# Tuning a helical minibinder against an armadillo repeat protein

The target was an armadillo repeat-containing protein from Petrosaviidae, possibly a single domain of it: MGDNLLQQSISLLHVKDPLFKRMGASRLSRYAIDDERRVRVVEMGGVPGLLNMLETGKDDKTRKEALKALVALSYSGVAAEALHQAGAVPIVNSTPNSSEHAEVEVYRSSLLKRFEELKT

The starting minibinder had 69 residues: MPSPSNKKIQKAADKAYQKIAKKMDKIMDKIEKGFEEKGEENEELEKLFQAFMLFMLPVYNKRMKILAL

In silico complex, binder last:
Amino acid sequence: MGDNLLQQSISLLHVKDPLFKRMGASRLSRYAIDDERRVRVVEMGGVPGLLNMLETGKDDKTRKEALKALVALSYSGVAAEALHQAGAVPIVNSTPNSSEHAEVEVYRSSLLKRFEELKT
Amino acid sequence: MPSPSNKKIQKAADKAYQKIAKKMDKIMDKIEKGFEEKGEENEELEKLFQAFMLFMLPVYNKRMKILAL
């Protein structure tokens, strides 16, 4: 994925319609498969966009897609630290559970565990 | 009445867009399920995802222009 497509995906996070936010987050999740790519998402400004998407999301599907992308980033220490420094903990903690999307609880727990591991 | 006719057009356009967006949301679900079944690195599905996104952006932008009337 070239920088234009990565920038496009991050830009979709800022479109008002949640369908486009979900498209952007979904593509970022697929992109963030190794440390180099996760760091690249951080460098391009993906973290504030994903956290805003999660915090302002009005439906479980949108919050789920944001969480999925955040989990993908959290596998790299640099990206996990960037998430933590951007204030991810309270935003993730405030995410409601979803009976329709059980993944939300799993993703939230995974992120909170990663953030606790950073406190070493 | 100049202002009321714009409001009727805007309401109709928004209603039409919402019906399209609902169908497009279901199409997105099928594409995402495709990635789960065929792999996240499937190039044909990524091309389909890109084509779908490029189709939807002009529809969204047109709706926003109408709502600005």

The target's site was mostly helical, with a hydrophobic patch formed by L12, L19, F20 and M23. Around it lay the basic residues R22, R27, R30, R37 and K61, and a loop carrying V15, K16 and D17. The binder faced this surface with two helices joined by a loop.

All structures and binding effects here were computed, and none has been checked by experiment. Each mutant was built from, and compared with, the best design so far, called the reference. Mutations always refer to the binder.

## E46Y

With E46Y, the binder was expected to bind far less tightly. E46, on helix 2, had formed salt bridges with target R27 and R30, and the mutant could not be placed reliably. A neutral ring was probably a poor substitute for a carboxylate between arginines.

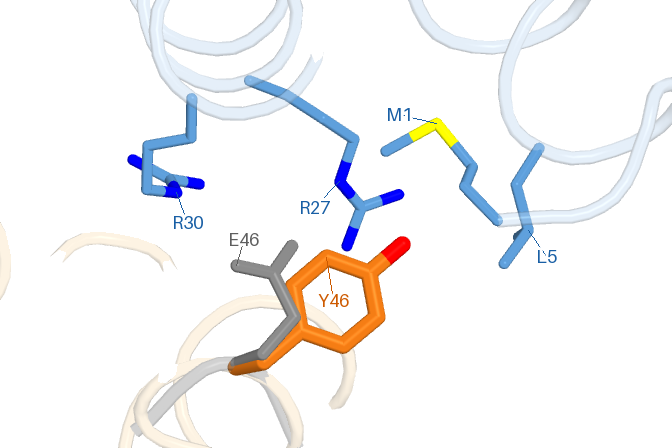
E46Y laid onto the reference pose near target R27 and R30, with the old side chain gray, the new one orange and target residues blue. Here and below, any dashes link polar atoms that lie close in one sampled model; the text goes by what most predictions agree on, which may be fewer bonds.

## D25P/L54F/L57M

The modelled interaction of D25P/L54F/L57M lost much of the reference's strength. On helix 1, D25 had paired with target R22 and K61. On helix 2, L54 had grazed target Q8 and L57 had rested on target F20. No dependable pose emerged. Proline removes the charge and tends to break helices, making it a plausible but unisolated cause.

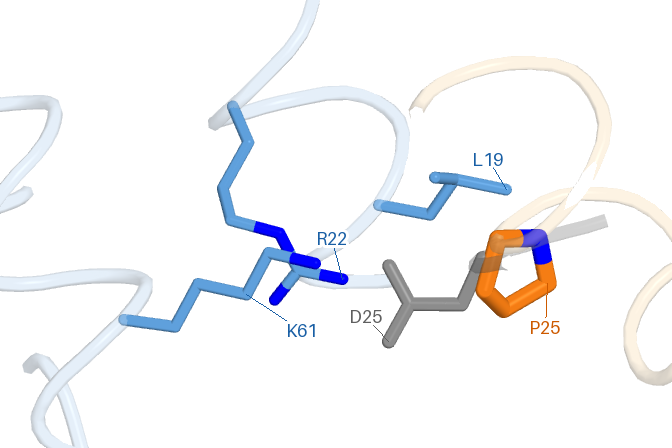
D25P with target L19, R22 and K61.

## Q50Y

After Q50Y, the complex was predicted to form less readily. Q50, on helix 2, had hydrogen-bonded to target R27, whereas tyrosine leaned on target L5. The new packing apparently did not repay the lost polar contact.

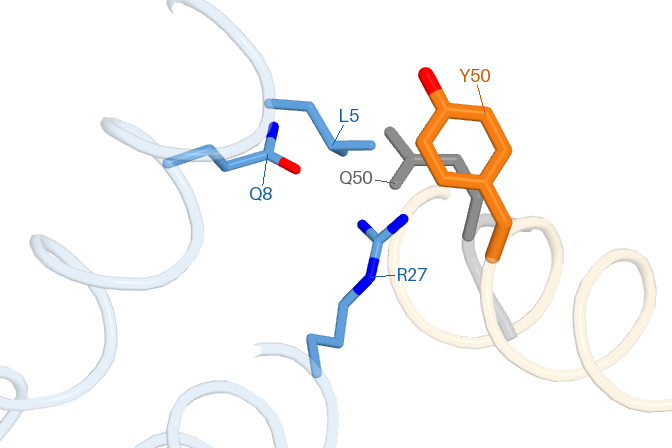
Q50Y with target L5, Q8 and R27.

## F52W

With F52W, the binder was expected to hold about as tightly, so the reference stayed. This helix 2 position went from touching target M23 to covering L19 and F20 as well, and binder E40 gained a salt bridge to target R30. However, binder M28 left target L19 and binder Q50 lost its bond to target R27, so gains and losses may have cancelled.

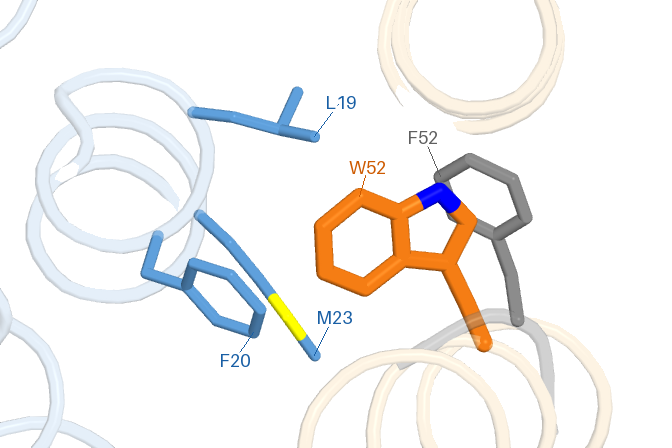
F52W with target L19, F20 and M23.

## F35R/F49Y/F52M

The F35R/F49Y/F52M interaction was computed to be far weaker than the reference's. F35, on helix 1, had lain against target R30, while F49 and F52 on helix 2 shared target M23, with F49 also reaching R27. The mutant had no trustworthy placement. An arginine facing R30 could be repelled, though the three effects were not separated.

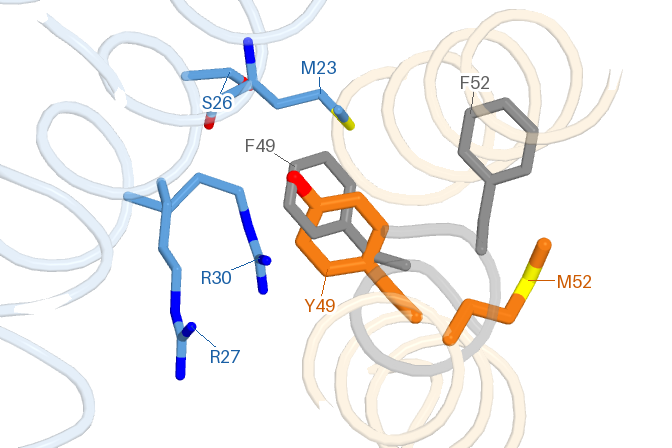
F49Y and F52M with target M23, S26, R27 and R30.

## E40P

With E40P, the complex was predicted to form more readily, and this mutant became the reference. The loop residue packed against target R30 both before and after, while its neighbour E41 gained a salt bridge to target R37. Proline restricts the backbone and may have held the loop in a shape that presented E41.

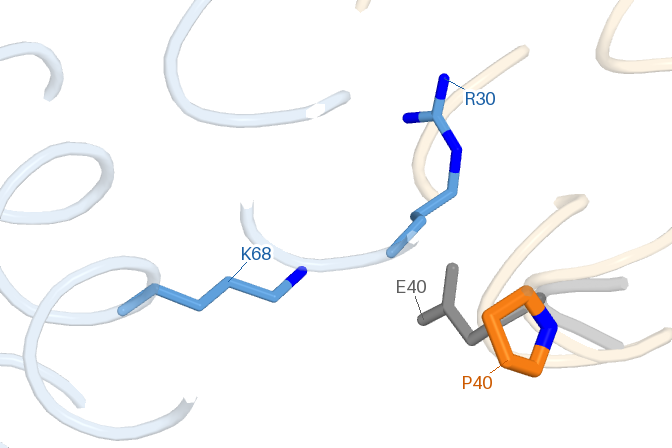
E40P with target R30 and K68.

## D25Q/P40D/F49E

Carrying D25Q/P40D/F49E, the binder was expected to bind less tightly. Q25 traded the salt bridges to target R22 and K61 for a hydrogen bond to R22 and contact with L19. D40 still touched target R30. E49 gave up packing on target M23 and paired with R27 and R30, but binder E46 lost those same partners. The new acid thus seemed to displace an existing one.

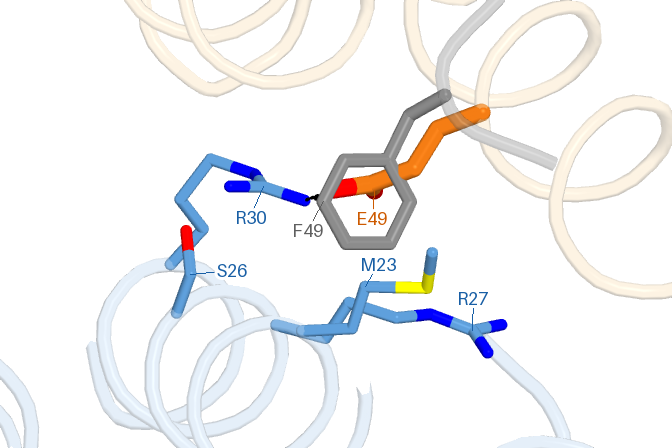
F49E with target M23, S26, R27 and R30.

## D29K/E32K/E41H

The predicted interaction of D29K/E32K/E41H fell far below the reference. On helix 1, D29 had paired with target K61, and E32 with target R30 while hydrogen-bonding to S26. In the loop, E41 had reached target R37. No convincing pose remained, probably because removing acids and adding lysines suited this basic surface poorly.

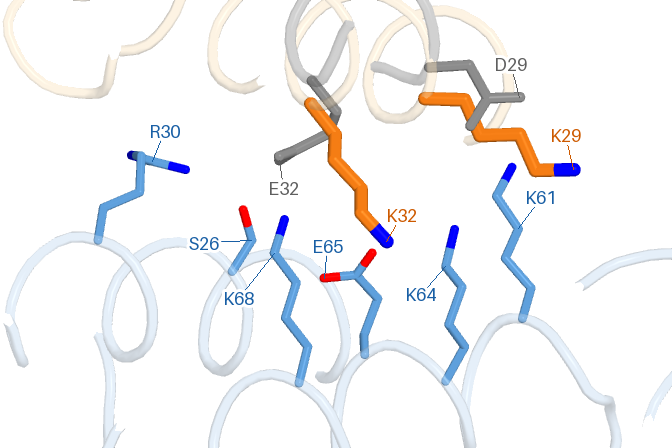
E32K and D29K laid onto the reference pose near target S26, R30 and K61.

## F35N

After F35N, the complex was expected to form far less readily. The phenyl ring had covered target R30, and the asparagine mutant found no reliable placement. An aromatic face can offer arginine broad packing and cation–π attraction, which a small amide presumably could not replace.

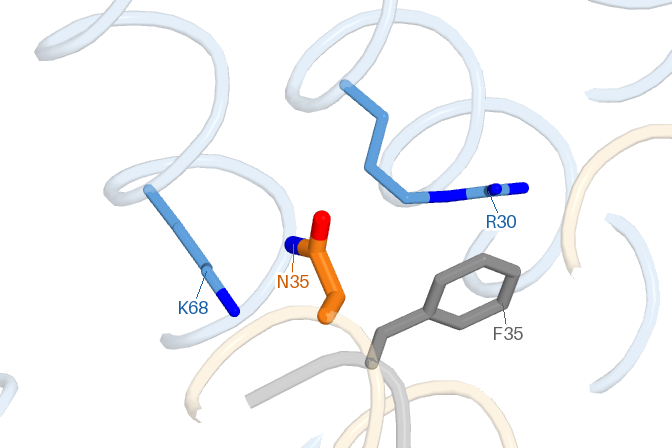
F35N with target R30 and K68.

## M64E

With M64E, the binder was predicted to bind far more tightly, and the mutation joined E40P in the reference. M64, late in helix 2, had lacked a steady partner, whereas glutamate formed a salt bridge with target K16. Binder D25 and E41 also picked up packing on target L19 and I33, respectively. The new charge pair likely anchored this end of the helix.

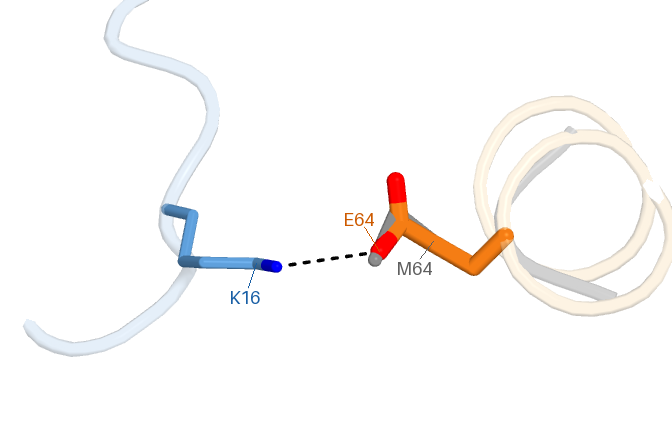
M64E with target K16.

## Y17H

The Y17H interaction lost a great deal of modelled strength against the reference. Y17, on helix 1, had both packed against and hydrogen-bonded to target D17. Histidine kept no lasting contact, perhaps because it was too short. Packing shifted elsewhere too: binder D25 and M56 left target L19 and binder E41 left target I33, while binder M28 and F52 gained target L19 and M23, respectively.

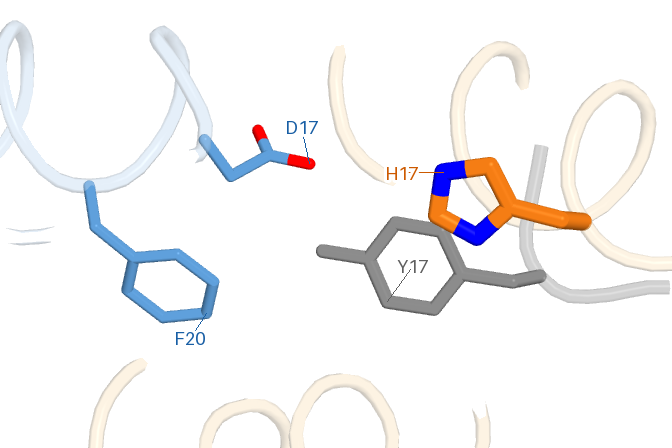
Y17H with target D17 and F20.

## F35W

After F35W, the complex was predicted to form less readily. Tryptophan still lay on target R30, but binder E41 lost target I33 and R37, and binder E32 came close to the like-charged target E65. The bulkier ring may have nudged the surrounding charges out of register.

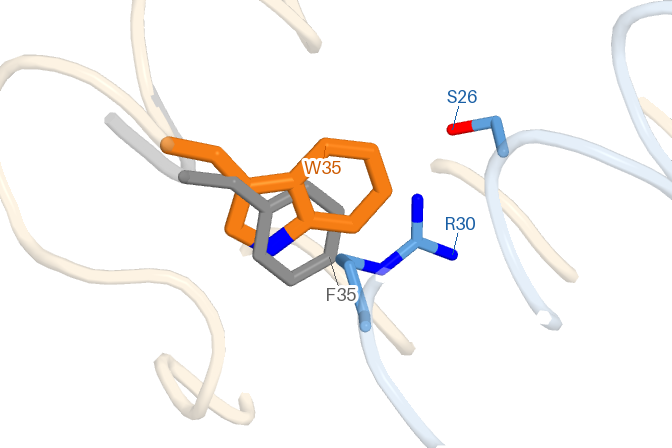
F35W with target S26 and R30.

## M24A/F52V/M53V

With M24A/F52V/M53V, tighter binding was expected, and all three entered the reference. On helix 1, M24 had packed against target L19, which alanine only brushed. On helix 2, F52 had by now no steady contact, and valine just reached target M23. V53 kept methionine's contacts with target L12 and M23 but dropped Q8. Binder F49 gained target S26, while binder E41 lost target I33. Smaller side chains may have let the helices seat better, but no single mutation could be credited.

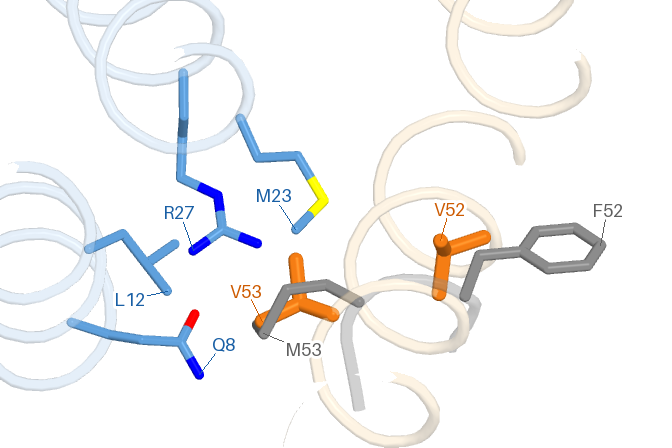
M53V and F52V with target Q8, L12, M23 and R27.

## F49A

The F49A interaction roughly kept the reference's predicted strength, and the mutation was not carried forward. F49 had spanned target M23, S26, R27 and R30, whereas alanine only skimmed R30. Binder V52 settled onto target M23, but the contacts did not fully explain why losing so much packing mattered so little.

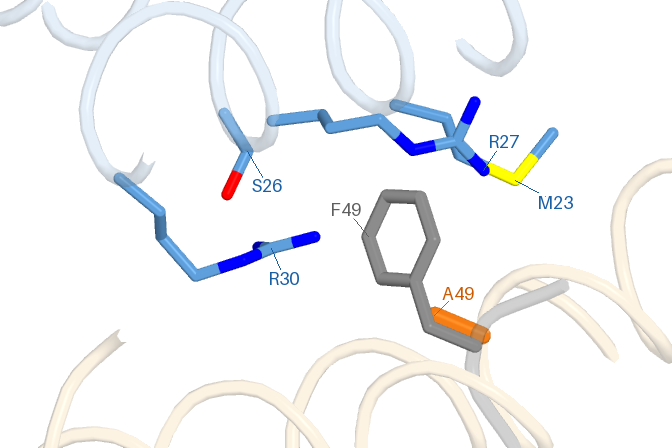
F49A with target M23, S26, R27 and R30.

## V52I

After V52I, the complex was expected to form about as readily, and valine stayed. Both side chains made only glancing contact with target M23, so the extra carbon apparently added little.

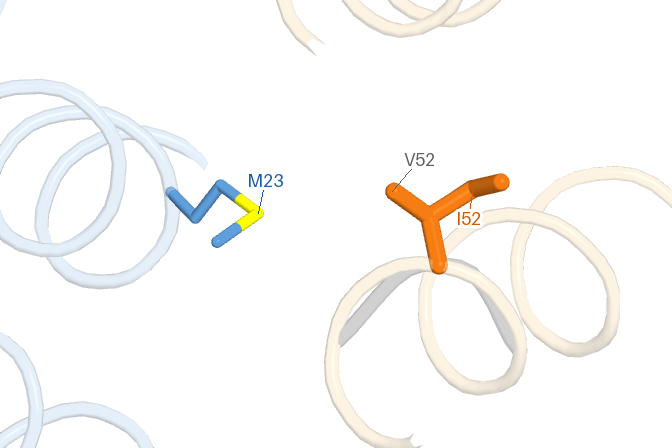
V52I with target M23.

## M56W

With M56W, the binder was predicted to bind far less tightly. M56, on helix 2, had nestled against target L19 and F20, but tryptophan touched only F20. Binder E64 lost its salt bridge to target K16, and binder F49 left target S26. The rigid indole probably fitted poorly where flexible methionine could adapt, disturbing contacts along the helix.

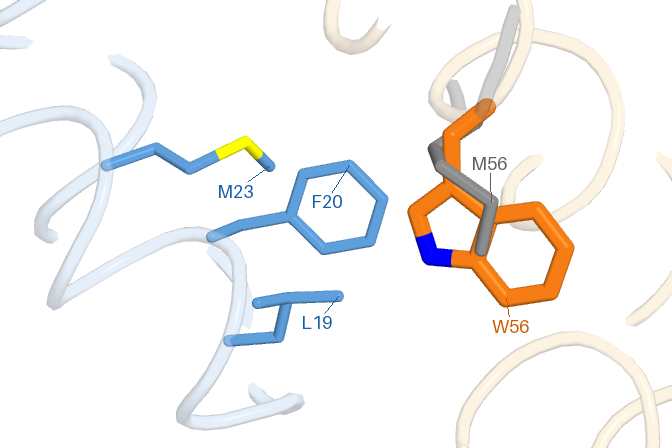
M56W with target L19, F20 and M23.

## The final design and what the target wants

The best design carried M24A/E40P/F52V/M53V/M64E and was predicted to bind far better than the start: MPSPSNKKIQKAADKAYQKIAKKADKIMDKIEKGFEEKGPENEELEKLFQAVVLFMLPVYNKREKILAL

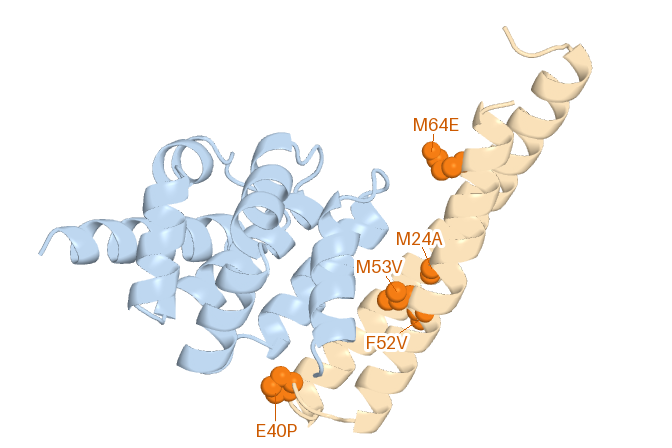
The final complex, with the target pale blue, the binder pale orange and side chains that differ from the start as orange spheres.

The predictions favored acidic binder residues facing the target's basic ones: D25 and D29 at R22 and K61, E32 and E46 at R27 and R30, E41 at R37, and E64 at K16. Single mutations supported E46 and E64 directly, while the others were changed only in groups. Also favored in the binder were tyrosine at 17 for target D17, phenylalanine at 35 for target R30, glutamine at 50 for target R27, and proline at loop position 40.

Over the hydrophobic patch, the preferred binder used aliphatic M28, V53, M56 and L57, alongside Y60, which was never varied. Positions 49 and 52 tolerated changes in size. The predictions argued against tryptophan at 35 or 56, asparagine at 35 and histidine at 17, and, on grouped evidence, against proline within helix 1 or positive charges facing the target's arginines and lysines.